The binder covers a largely hydrophobic stretch of β-strands and neighbouring loops on its target, a bacterial Hcp1 family type VI secretion system effector. It is a 64-residue minibinder that lays two helices across this surface.

Target sequence: MASIFMRIDGNDSIKGAATVADLNSKKGWFAVDSLSWGAMRGVSVDIGNANNQDNGMVALGEISISKGYDGATPYLLTYLFQPGADGKTVELVMTKPSRDGKGIVPYFVISLEEARMANFSISGSDGSQPSESFSLTYTKIEQIFFVEDEGGKLEKAASVKYDATGNQLTSAADLK

Starting binder: SSDKKEKKEELIEEIEELWEEWAEMTFELVEKAADGEMTKEDFEENEAVAEELFKLIKELFELS

Computed backbone of the complex, before any changes:
């Protein structure tokens, strides 16, 4: 049962193996199997180097994703893995059944700005669709937390946004 | 300049460790949000780690 969904901004028609027609007032969500935070790879700041990276910016830990191969895979490769293309805004949402049992609600959202796929791998397994995994780089990451109150009303509870290009951290909380 | 390089390497190691801590705390916080048990104090602990991480990243950038 899918509980994590991904979307690429501006691509409302992408469909994967499982889709949600309207989540967080947006479309184009496709299911992924897992989400994890990658360890930071050898951190560096290269002043004056303009070839393949932003100058004076620290490379942050990548977001790692796994999913089964499906209709979303070619779009991921097209929009996120092409050298020289602009990065995209990517959103990831963790969902759970609502307390009233009638649907799904988000409880954690990651928004990545200027996201690019750093790697992609595919592996076969016996008796199932191929599994694929990939990681995303980004220049800005926002985390948004939602909670349900006792009546099942969804509340945006807190957020943290880090902008690596400006070395800025912004946060807000509406928790009682 | 070898002193500055050593300082940068030490700072990088601290950043990598703190990043791992922040990632772990974030998923602990996510679990609490999923269970409806996330408090302001829980979030503030995560926020404090992020603030220290951001401070170290800024220091690394300034060391040129």
């Amino acid at each position: 049962m899918a509980s994590i969904f991904m979307r690429i901004d501006g691509n409302d028609s992408i469909k994967g193996a499982a889709t949600v027609a309207d989540l967080n007032s947006k479309k184009g969500w496709f299911a992924v199997d897992s989400l994890s935070w990658g360890a930071m790879r050898g951190v560096s700041v290269d002043i004056g180097n303009a070839n393949n990276q932003d100058n004076g910016m620290v490379a942050l830990g990548e977001i790692s994703i796994s999913k089964g191969y499906d209709g979303a895979t070619p779009y991921l490769l097209t929009y996120l893995f092409q050298p020289g293309a602009d990065g995209k805004t990517v959103e990831l949402v963790m969902t759970k059944p609502s307390r009233d049992g009638k649907g799904i609600v988000p409880y954690f959202v990651i928004s990545l700005e200027e996201a690019r796929m750093a790697n992609f791998s595919i592996s076969g397994s016996d008796g199932s669709q191929p599994s694929e995994s990939f990681s995303l780089t980004y220049t800005k990451i926002e985390q948004i937390f939602f909670v349900e109150d006792e009546g099942g009303k969804l509340e945006k509870a807190a957020s943290v946004k880090y902008d690596a290009t400006g070395n800025q951290l912004t946060s807000a909380a509406d928790l009682k | 300049s070898s002193d500055k390089k050593e300082k940068k390497e030490e700072l990088i190691e601290e950043i990598e460790e703190l990043w791992e801590e922040w990632a772990e705390m974030t998923f602990e916080l996510v679990e609490k949000a999923a269970d409806g048990e996330m408090t302001k104090e829980d979030f503030e602990e995560n926020e404090a780690v992020a603030e220290e991480l951001f401070k170290l990243i800024k220091e690394l950038f300034e060391l040129s």

All structures and outcomes here come from computation, and none has been measured in the lab. Each design is made from, and compared with, the current lead, which is initially the starting binder. Substitutions always refer to the binder.

## Design 1: I12Y, W19I, L60Y

I12 and L60 touch target V43 and V45, respectively. W19 lies against target W37, M40, L60 and G61 and hydrogen-bonds to the G38 backbone. Predicted binding is reduced. I19 keeps only target M40 and L60, while both tyrosines reach target V58. Losing tryptophan's broad ring and hydrogen bond is a plausible cause, though it is not isolated.

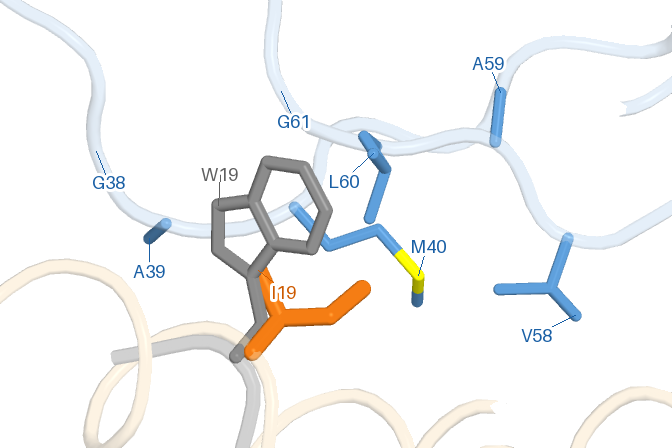
W19I near target G38, M40 and L60, with the old side chain gray, the new one orange and target residues blue. Each close-up shows one of several predicted models, with close polar atoms joined by dashes; the text counts only contacts that most of the models share.

## Design 2: F27L, F43Q, E51G

F27 meets target W37, F43 covers target A158, S159, V160 and A173, and E51 touches target L169. The modelled interaction gets much weaker, and the binder cannot be placed reliably. Lost aromatic surface and a helix-loosening glycine could both contribute.

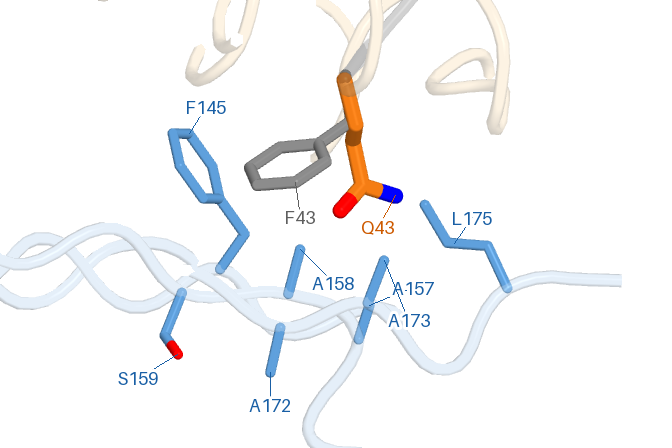
F43Q overlaid on the earlier pose, near target A158, S159 and A173.

## Design 3: T26D, L60K, F61H

T26 rests against target W37 and F108, L60 and F61 share target V45, and F61 also meets target G56. Together the substitutions are expected to hurt badly. No dependable complex emerges, perhaps because charged groups are costly to bury against hydrophobic residues.

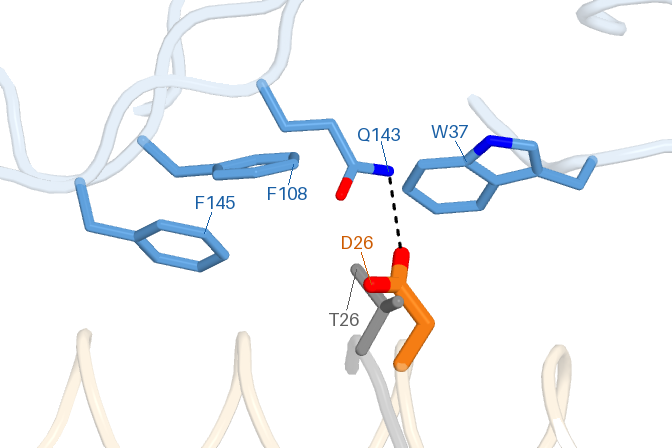
T26D beside target W37 and F108.

## Design 4: A50G

A50, in the second helix, only grazes target L169. The predicted effect is strongly negative, and the binding geometry becomes uncertain. So slight a contact hardly explains this, but glycine's flexibility may destabilize the helix.

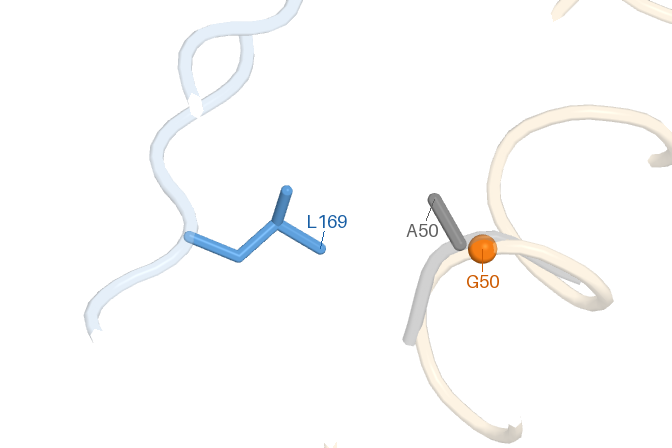
A50G overlaid on the earlier pose, beside target L169.

## Design 5: A34I, K40V, L60F

A34 touches target Y107 and hydrogen-bonds through its backbone to target K96. K40 and L60 meet target L175 and V45, respectively. This is expected to be a far weaker binder, with no trustworthy placement. Isoleucine might crowd position 34, but any of the substitutions could be responsible.

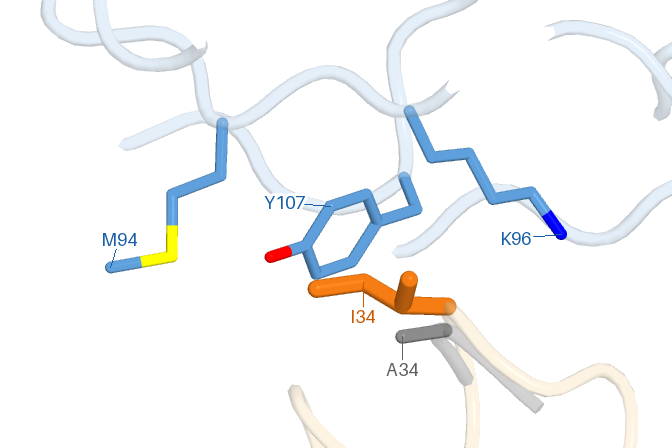
A34I overlaid on the earlier pose, near target K96 and Y107.

## Design 6: L29H, F43Y, F54L

L29 contacts target F145, F43 covers the patch around target A158, and F54 sits against target Y162 and L169. Predicted binding drops sharply, leaving the new contacts unclear. Making two hydrophobic side chains more polar while shrinking another probably fits this surface poorly.

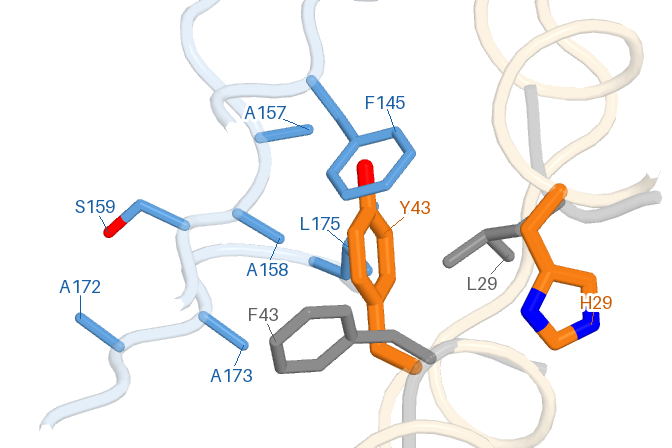
F43Y and L29H overlaid on the earlier pose, near target F145, A158 and A173.

## Design 7: F43W

Here the phenylalanine over target A158, S159, V160 and A173 changes alone. Predicted binding is improved. W43 keeps those partners and adds target F145 and L175, suggesting that the larger ring fills more of this hydrophobic patch. Binder E20 also picks up target A39. This becomes the current lead.

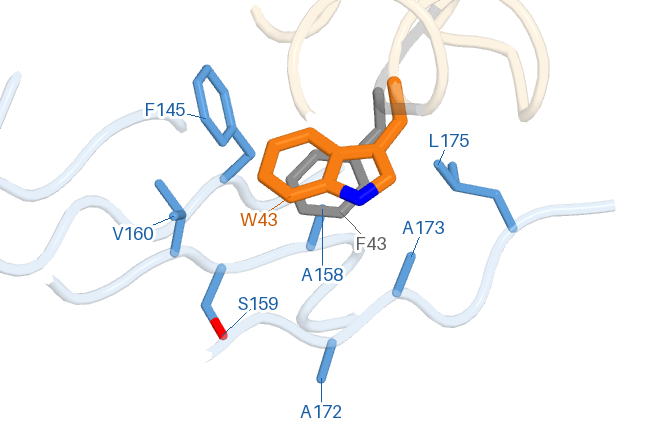
F43W among target F145, A158, V160 and L175.

## Design 8: V30A, W43F, N46Y

V30 touches target Y107 and F108, W43 spans the patch just described, and N46 has no consistent partner. The modelled interaction gets stronger. Y46 hydrogen-bonds to target Q143 and lies against target F145 and V160. A30 keeps valine's partners and adds target F145, and binder F27 reaches target M94.

Tyrosine seems well suited to a hydrophobic site with a polar edge, although its contribution is not isolated. The current lead now carries V30A and N46Y, with phenylalanine restored at 43.

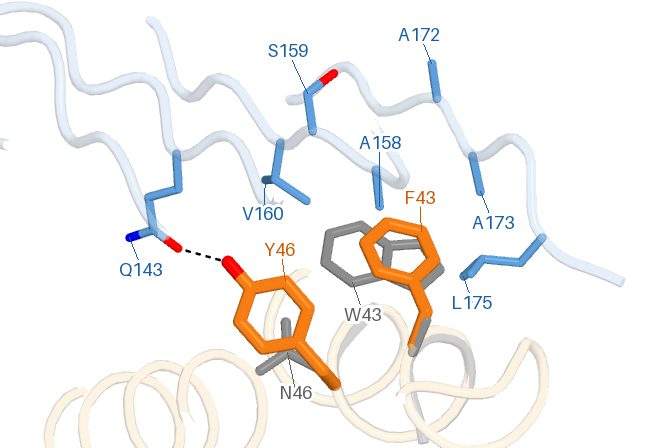
W43F and N46Y near target Q143, V160 and A173.

## Design 9: I12E

I12, early in the first helix, leans on target V43. The substitution is expected to hurt considerably. E12 still reaches that valine, but binder E16 loses target M40 and V43. A carboxylate probably suits this hydrophobic loop surface poorly and may repel nearby binder glutamates.

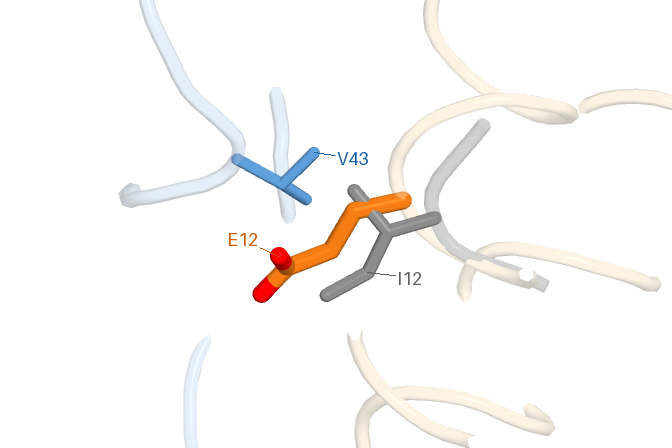
I12E beside target V43.

## Design 10: A50V

A50 sits just within reach of target L169. The predicted effect is negative, even though V50 makes fuller contact with that leucine. Alanine favors helices more than either valine or glycine does, which could explain both results here.

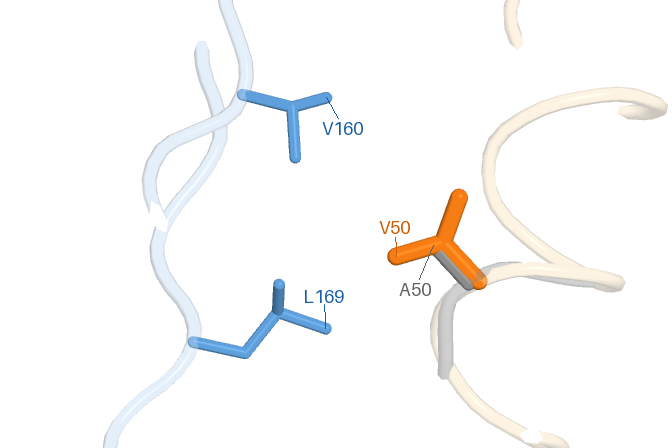
A50V near target V160 and L169.

## Design 11: K40E

In the current lead, K40 only brushes target L175. Predicted binding is greatly reduced, and no reliable arrangement is found. Reversing a charge on an already acidic binder may add internal repulsion.

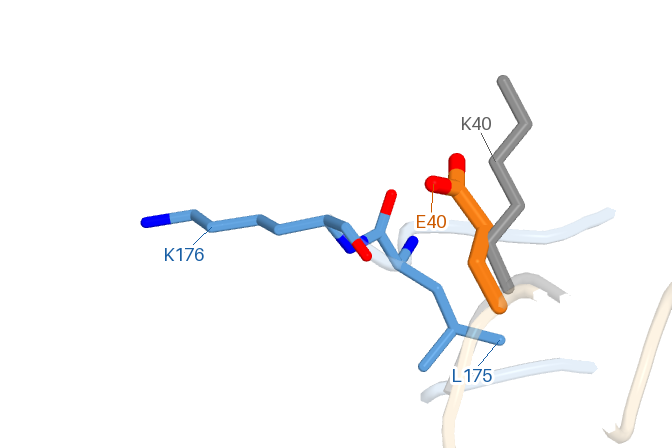
K40E overlaid on the earlier pose, near target L175 and K176.

## Design 12: K40N

The same lysine beside target L175 becomes a shorter, neutral amide. The modelled interaction is far weaker, with the binder's position unresolved. Added negative charge therefore cannot be the whole explanation at this site.

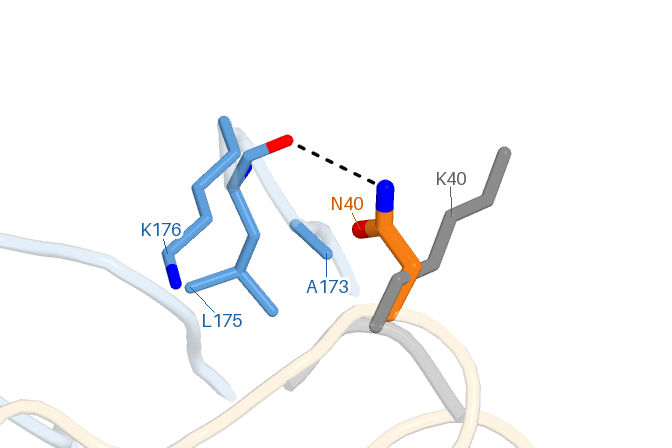
K40N near target A173, L175 and K176.

## Design 13: E16V

E16 lies along target M40 and V43. This variant is expected to be a weaker binder. V16 touches target A39 instead, binder I12 loses target V43, and binder I15 and W19 lose target M40. The branched side chain may shift how the helix meets the loop.

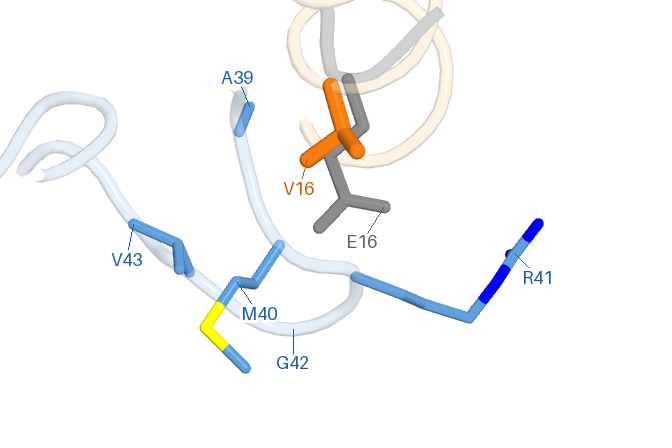
E16V beside target A39, M40 and V43.

## Design 14: K40W

A large aromatic replaces the lysine at the edge of target L175. The predicted effect is strongly negative, with no well-defined complex. Acidic, neutral polar and aromatic replacements all fare poorly, so lysine's positive charge or flexibility may matter. Its sparse target contact does not explain the sensitivity.

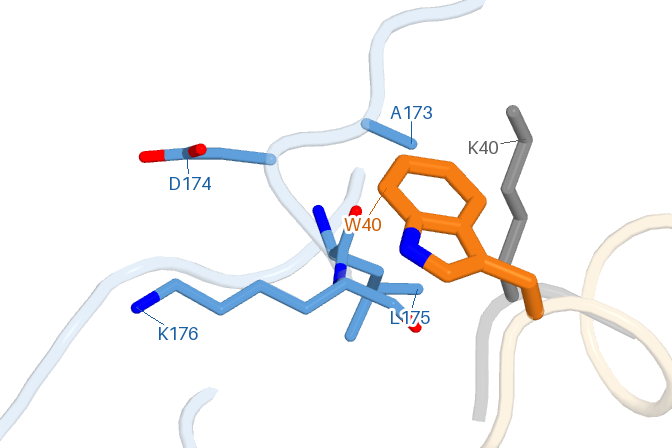
K40W overlaid on the earlier pose, near target D174, L175 and K176.

## Design 15: A34G, F61N, S64N

A34 touches target Y107, F61 meets target V45 and G56, and S64 skims target V45. Predicted binding is essentially unchanged. N61 contacts target M57 and V58 and hydrogen-bonds to target N167 and the V58 backbone, while G34 and N64 make only glancing contacts. New polar bonds may offset lost hydrophobic contact. The substitutions are not carried forward.

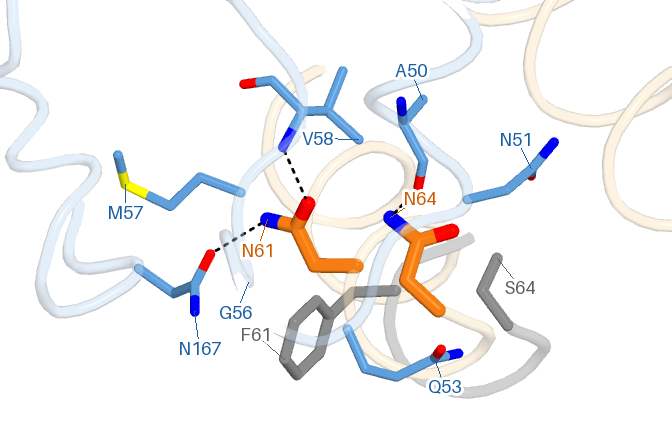
F61N and S64N near target M57, V58 and N167.

## Design 16: I12E, A23V, F61N

I12 contacts target V43, A23 faces target W37, and F61 meets target V45 and G56. The combination is expected to hurt severely, and its contacts cannot be assigned. I12E alone is very damaging in design 9 and may suffice here, so little can be concluded about A23V.

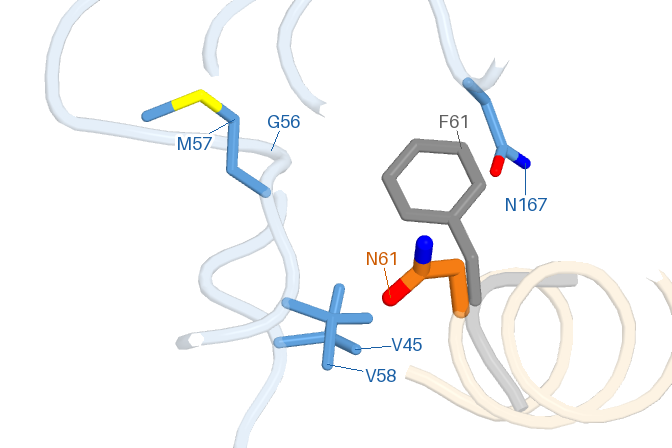
F61N overlaid on the earlier pose, near target V45, G56 and V58.

## Design 17: W22Y

W22, in the first helix, rests against target W37. The substitution is expected to help. Y22 retains that contact and adds a hydrogen bond to target Q143. Elsewhere, binder F27 gains target F108 and binder E16 loses target V43. Tyrosine probably benefits from keeping an aromatic face while bringing a hydroxyl to the glutamine. This becomes the current lead.

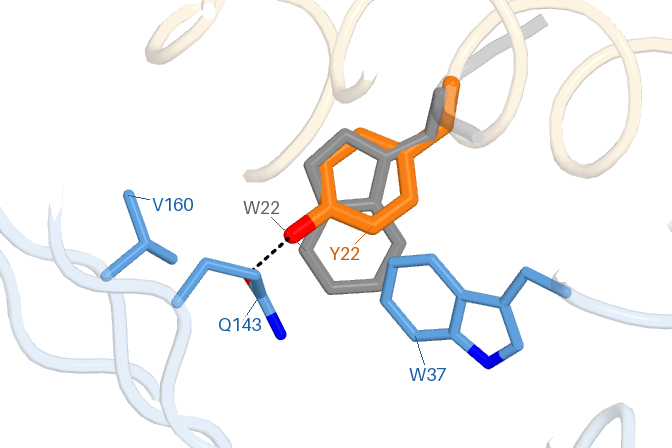
W22Y near target W37, Q143 and V160.

## Design 18: A30M, E47N, L60F

A30 nestles against target Y107, F108 and F145, E47 hydrogen-bonds to target S171, and binder L60 now lacks a consistent partner. The modelled interaction gets much weaker. M30 trades target F145 for M94, N47 keeps the hydrogen bond, and F60 reaches target M57. Binder F27 loses target M94 and F108, and binder I57 loses target V58. Methionine may be displacing F27, though the other substitutions could share the blame.

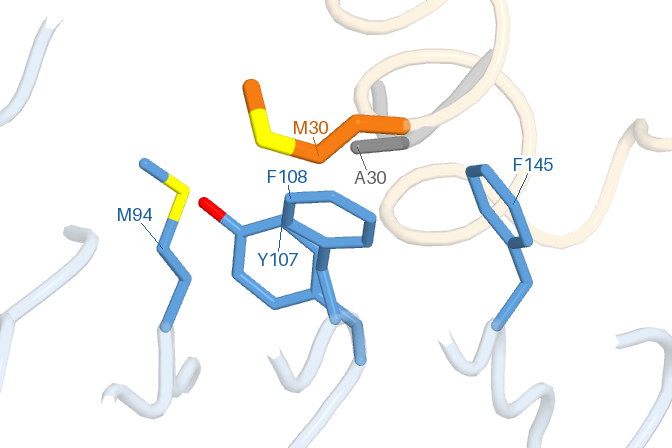
A30M among target M94, Y107, F108 and F145.

## What the predictions favor

The best overall is design 17, which carries W22Y, V30A and N46Y and is expected to be a far stronger binder than the starting sequence. Its interface is modelled with confidence.

Final binder: SSDKKEKKEELIEEIEELWEEYAEMTFELAEKAADGEMTKEDFEEYEAVAEELFKLIKELFELS

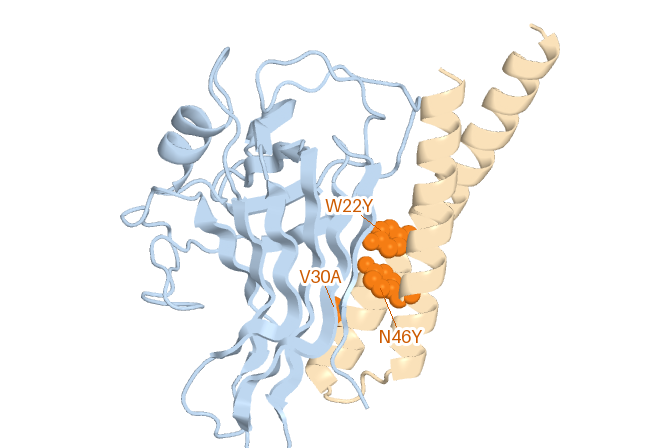
The final complex, with the target pale blue, the binder pale orange and side chains that differ from the start as orange spheres.

The predictions favor aromatic side chains across the target's hydrophobic strands. Binder W19, Y22 and F27 gather around target W37, with W19 also bonding to the target G38 backbone. Phenylalanine or tryptophan at binder position 43 covers target A158, V160 and A173, and binder F54 covers target Y162 and L169. Tyrosines at binder positions 22 and 46 combine ring contact with hydrogen bonds to target Q143.

Around this core, the models prefer a binder with alanine at 50, hydrophobic isoleucine at 12, glutamate at 16, lysine at 40 and, less certainly, a small residue at 30. The C-terminal end appears more tolerant of polar residues. The changes to avoid are charges against hydrophobic patches, glycine or valine at 50, replacing binder K40, and probably stripping rings from the aromatic core.